# A helical minibinder on the surface of a DUF3793 protein

The binder covers a mixed surface on a DUF3793 family protein from Methanomassiliicoccales. A helix and a neighbouring strand offer polar side chains and backbone groups, aliphatic and aromatic residues form a hydrophobic patch, and a long loop exposes both backbone and nonpolar side chains.

Target sequence: MVEKRIVEQCAPTLAGIKCGSLFRVGCPYSEIAFETKRLSDILNPRGVTITCFEMGCGTIVYTHRTNLIERIDTESIDYLSKRGYDVKDTSTLLSSLKEMIGKNDCLPHEIGIFLGYPLDDVKGFIDNNGRCPKCIGCWKVYGSETVAHRMFSKIHKCKEVYSRHYSSGTPLSRLVVNV

Starting binder, 75 residues: MSKKKKKKIIKFFKKKMKKALKIYKEELAEAKDKKDKKRVLRVFLEQMYVLKDAMYNILFSGDDSPIVQVNYFFQ

All structures and binding outcomes here are predicted; none is measured.

Binder helices 1 and 2 meet the target's long loop, R131 to K140. Helix 3 lies against the patch around target I111, and the loop preceding it reaches target R5 and R24. Each trial alters the parent, the best binder so far, and substitutions carry forward only where stated.

## The aromatic residues and helix 2

Trial 1 combines E to K at position 26 with F to R at position 73, and the modelled interaction gets far weaker. In the parent, E26 forms a salt bridge with target R131, while F73 rests on target I111 and Y117. The variant cannot be placed reliably. Charge repulsion and a charge on a hydrophobic surface are both plausible causes.

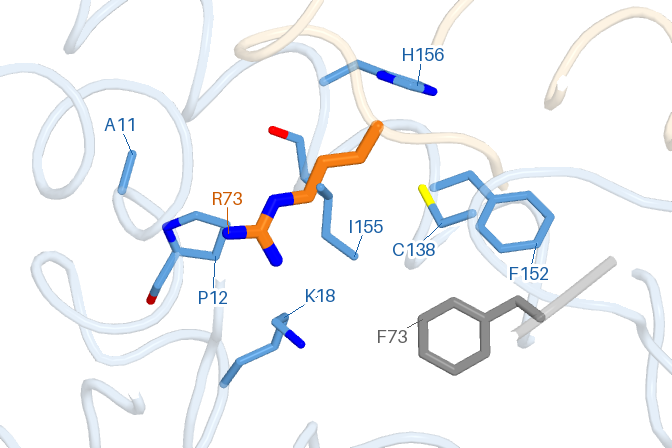
F to R at position 73, overlaid on the parent's pose, with the old side chain gray, the new one orange and target residues, including P12, K18 and C138, blue. Each close-up shows one of several predicted models, with close polar atoms joined by dashes; the description keeps to bonds found in a majority of the models.

Trial 2, Y to M at position 72, leaves the modelled interaction about as strong. The tyrosine touches target L107 and hydrogen-bonds to the backbone of P108, H109 and I111. Methionine gives up those bonds but lies against target L107 and L115, and binder Q75 gains a hydrogen bond to target H109, perhaps compensating.

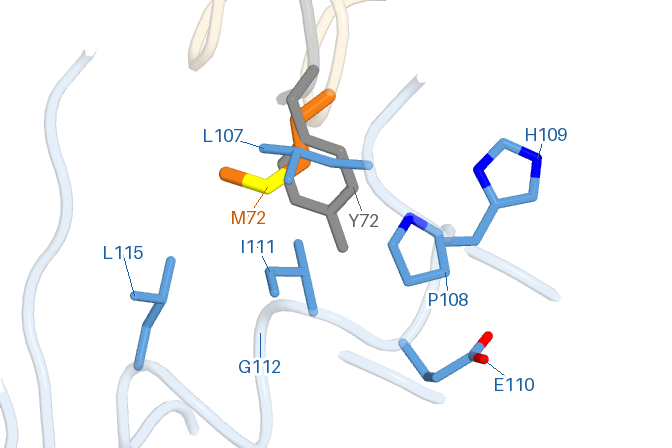
Y to M at position 72, beside target L107, H109, I111 and L115.

With E to Q at position 46, trial 3 strengthens the modelled interaction and becomes the parent. Both side chains contact target C135 and hydrogen-bond to the I136 backbone, but glutamine also packs against I136. A neutral amide, able to donate as well as accept hydrogen bonds, may suit this backbone better than a carboxylate.

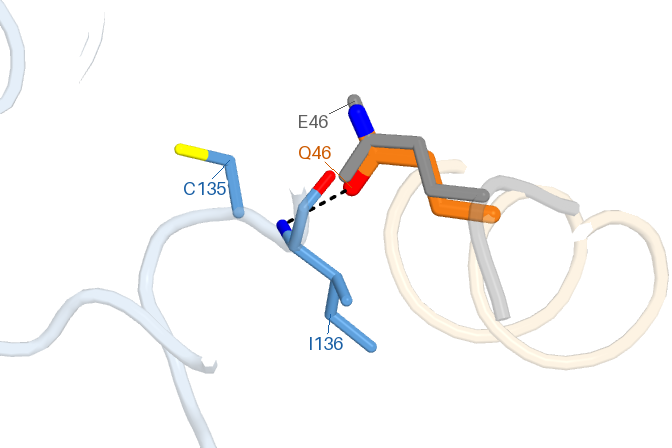
E to Q at position 46, beside target C135 and I136.

Trial 4 pairs Q to I at position 46 with F to Y at position 74. The modelled interaction is much weaker, and no dependable pose emerges. Isoleucine cannot make glutamine's hydrogen bond to target I136, and tyrosine adds a hydroxyl to a ring touching that same residue. Either could be responsible.

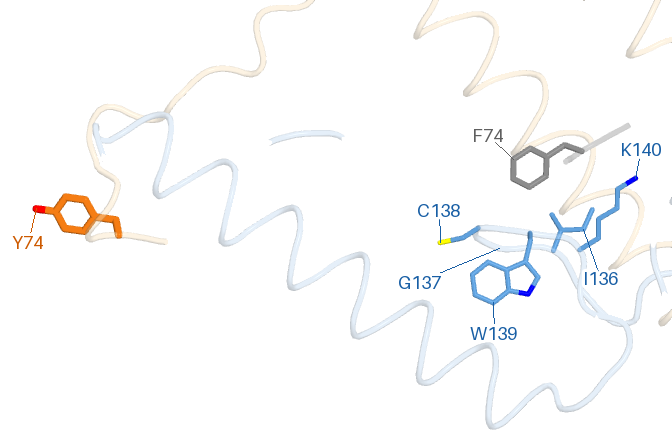
F to Y at position 74, overlaid on the parent's pose near target I136, W139 and K140.

In trial 5, Q to H at position 47 and P to Q at position 66 give a stronger modelled interaction, and both are kept. Histidine retains the contact with target I136. Q66 just grazes target Q9, where proline had no steady partner.

More changes nearby. Binder S65 exchanges its hydrogen bonds to target R5 and the R24 backbone for one to Q9 and a backbone-to-backbone bond with R24. Binder Q69 gains a bond to the target's L22 backbone, while binder Q46 loses its packing against target I136. Removing proline may let the start of helix 3 settle against the strand, although neither substitution is tested alone.

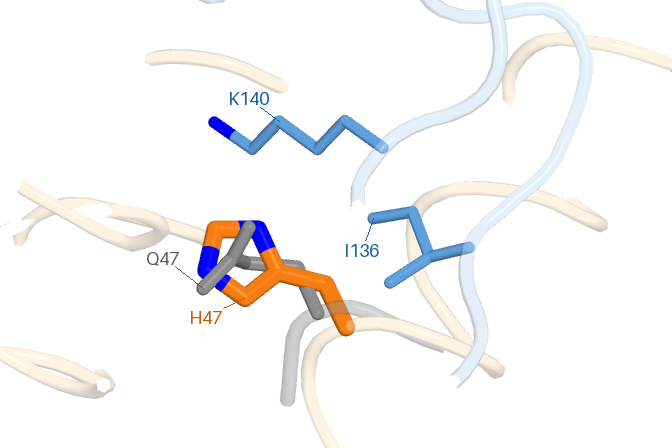
Q to H at position 47, beside target I136 and K140.

## Along the target's loops

Trial 6 changes R to N at position 39, and the modelled interaction weakens. Arginine hydrogen-bonds to the backbone of target P133. Asparagine only brushes P133 and K134, probably being too short to span the gap.

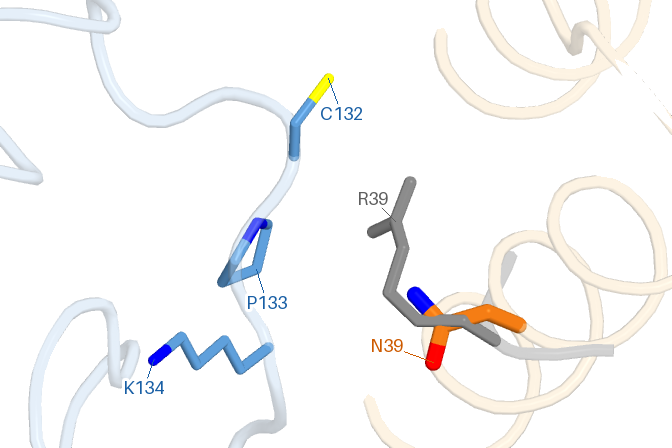
R to N at position 39, near target C132, P133 and K134.

Y to P at position 72, in trial 7, weakens the modelled interaction sharply. Proline keeps the contact with target I111 but loses L107 and H109. The binder shifts, gaining contacts with target R5 through Q66 and with F125 through F73, while its D63 and S65 lose contacts. Proline's short reach and tendency to distort helices may both contribute.

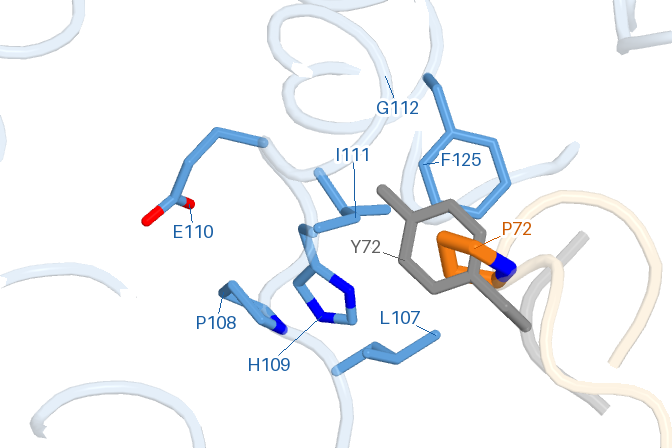
Y to P at position 72, near target L107, H109 and I111.

Trial 8 introduces E to M at position 27 and S to G at position 65, for a far weaker modelled interaction. Methionine still touches target C132 but lacks glutamate's hydrogen bond to its backbone. Glycine loses serine's contacts with target Q9 and F23 and scarcely meets R24. Two polar attachments disappear together, so their costs cannot be separated.

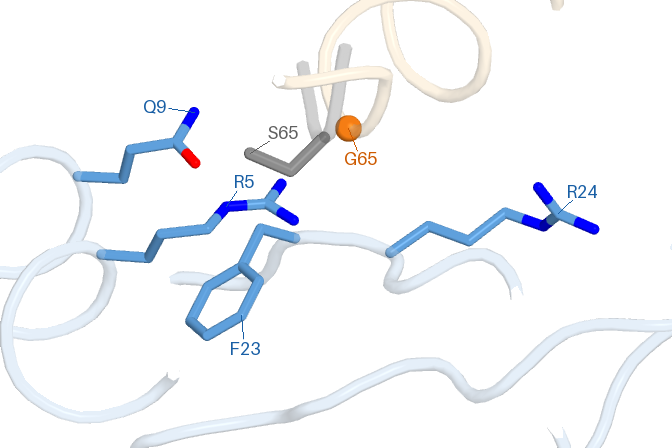
S to G at position 65, near target R5, Q9, F23 and R24.

After F to M at position 74, in trial 9, the modelled interaction is essentially unchanged. Phenylalanine lies against target I136 and K140, methionine against I136 alone. A flexible hydrophobic side chain apparently suffices here.

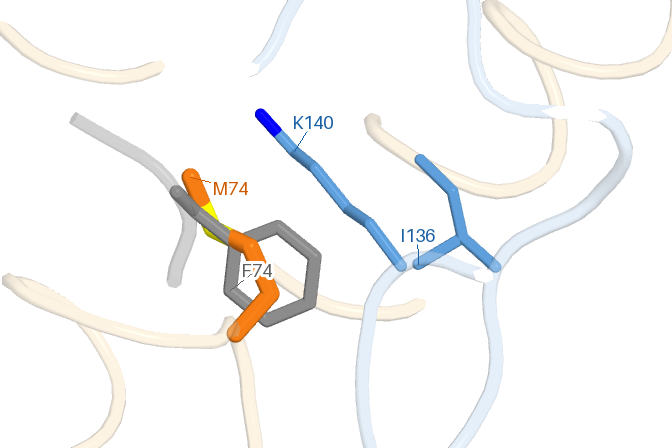
F to M at position 74, with the parent overlaid on the new pose beside target I136 and K140.

Trial 10 makes two substitutions, E to Q at position 27 and Q to N at position 69, and the modelled interaction becomes much weaker. Q27 hardly reaches target R131 and C132, losing the bond to the C132 backbone. The shorter N69 no longer bonds to target L22. Binder S65 also loses its hydrogen bonds, and V68 its contact with target L107. Even conservative substitutions can apparently unsettle neighbouring contacts.

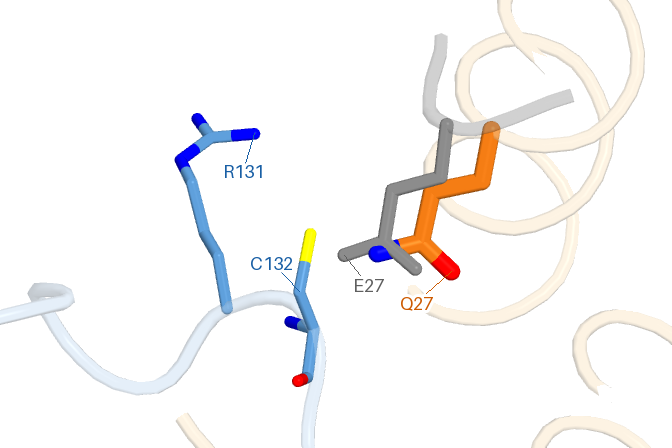
E to Q at position 27, near target R131 and C132.

## Helices 3 and 1

Trial 11, Y to K at position 72, makes the modelled interaction stronger, and lysine is carried forward. Like tyrosine, it lies against target L107 and I111, but it hydrogen-bonds to the L107 backbone and to H109, replacing the bond to the H109 backbone. Binder Q46, Q69 and F73 gain packing against target I136, L22 and F125, respectively. A long nonpolar stem ending in a hydrogen-bond donor seems to suit this loop.

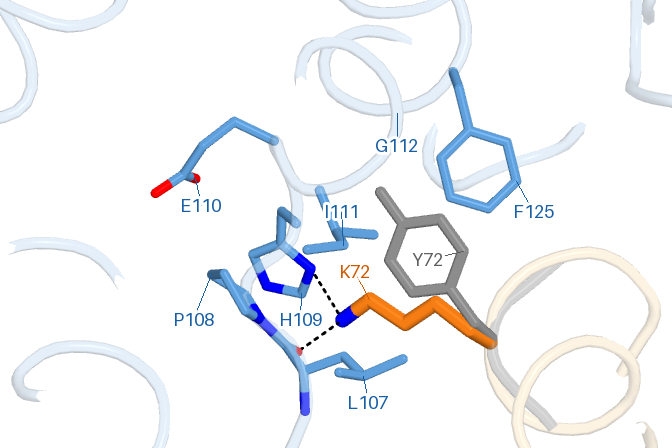
Y to K at position 72, beside target L107, H109 and I111.

In trial 12, F to L at position 73 greatly weakens the modelled interaction. The phenyl ring nestles among target I111, L115, Y117 and F125, whereas leucine touches W139 instead. Binder K72 also loses its bond to the target's L107 backbone. Hydrophobicity alone seems insufficient, and the ring's size and flat shape probably matter.

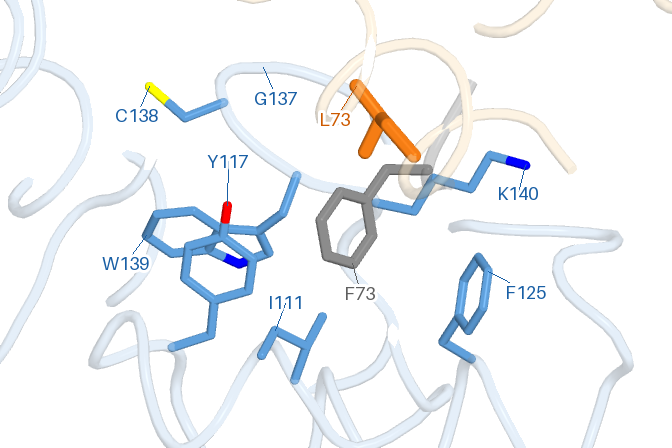
F to L at position 73, near target I111, Y117, F125 and W139.

Trial 13 changes E to R at position 27 and K to E at position 72. A far weaker modelled interaction results, without a trustworthy pose. The parent's side chains hydrogen-bond to the target backbone at C132 and L107, respectively. Either charge reversal could disrupt its site, and glutamate cannot replace lysine as a donor.

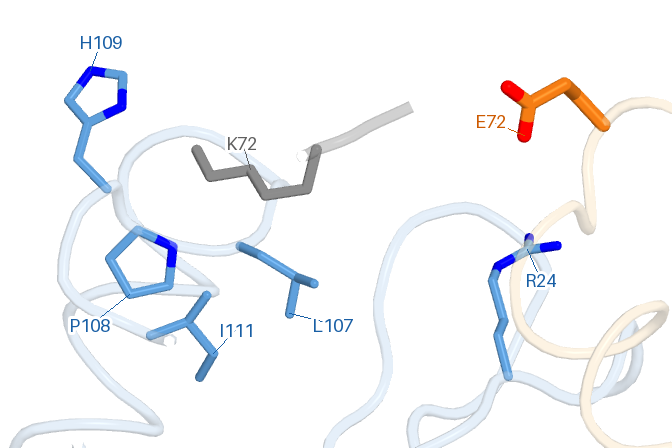
K to E at position 72, overlaid on the parent's pose near target L107, H109 and I111.

With Q to I at position 69 and N to D at position 71, trial 14 strengthens the modelled interaction and becomes the parent. Isoleucine stays against target L22 while giving up glutamine's hydrogen bond to its backbone. Neither residue at binder position 71 has a steady target contact. Isoleucine may be a better nonpolar partner for leucine, but the contacts do not clearly explain the gain.

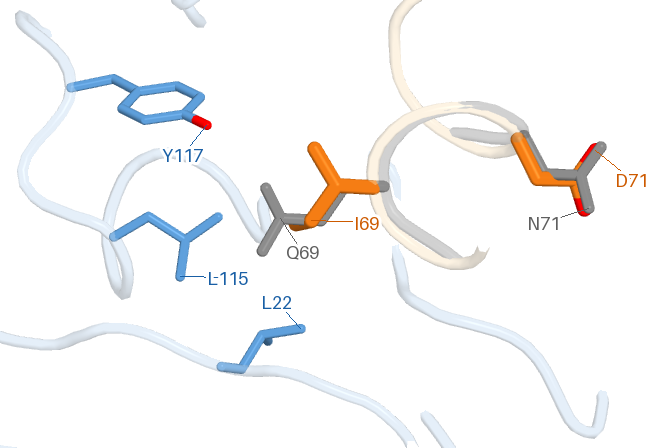
Q to I at position 69 and N to D at position 71, with target L22, L115 and Y117.

Trial 15, K to L at position 3, makes no appreciable difference to the modelled interaction. Neither side chain, near the start of helix 1, steadily touches the target.

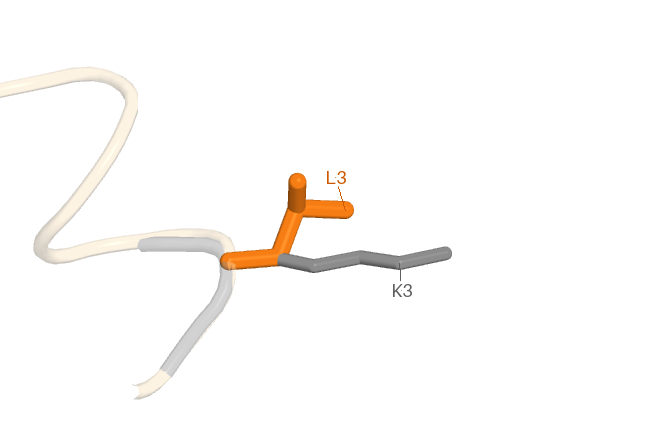
K to L at position 3, with no target residue close enough to be drawn.

## The whole interface

The best design comes from trial 14, and its modelled interaction is far stronger than the starting binder's, with a confidently predicted interface. Its new residues are Q46, H47, Q66, I69, D71 and K72.

Final binder: MSKKKKKKIIKFFKKKMKKALKIYKEELAEAKDKKDKKRVLRVFLQHMYVLKDAMYNILFSGDDSQIVIVDKFFQ

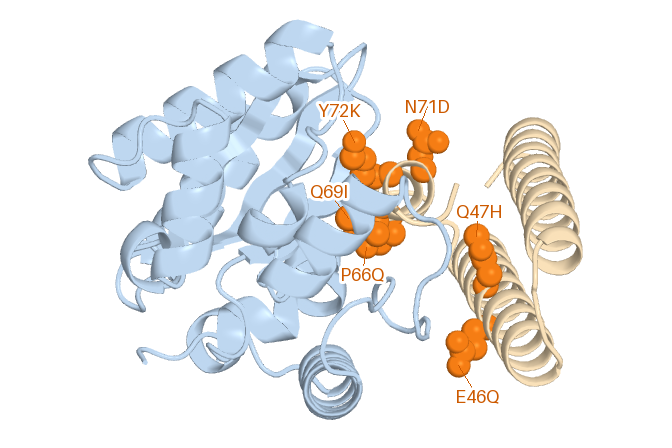
The final complex, with the target pale blue, the binder pale orange and side chains that differ from the start as orange spheres.

On the target's hydrophobic patch, the predictions favor an aromatic ring at binder position 73. Beside it, position 72 does best with a long side chain that reaches target L107 and donates hydrogen bonds, as lysine does. Position 74 accepts phenylalanine or methionine against target I136.

Along the target's long loop, they favor glutamine at binder position 46, arginine over asparagine at 39, and V43 and H47 resting on target I136. Evidence from paired substitutions, which is less certain, supports glutamates at 26 and 27, facing target R131 and C132. It also supports binder S65, Q66 and I69 against the target's Q9 and its strand from L22 to R24.

The predictions disfavor proline at 72, leucine at 73, and combinations that reverse interface charges or remove the hydrogen-bonding side chains at 27, 46 and 65.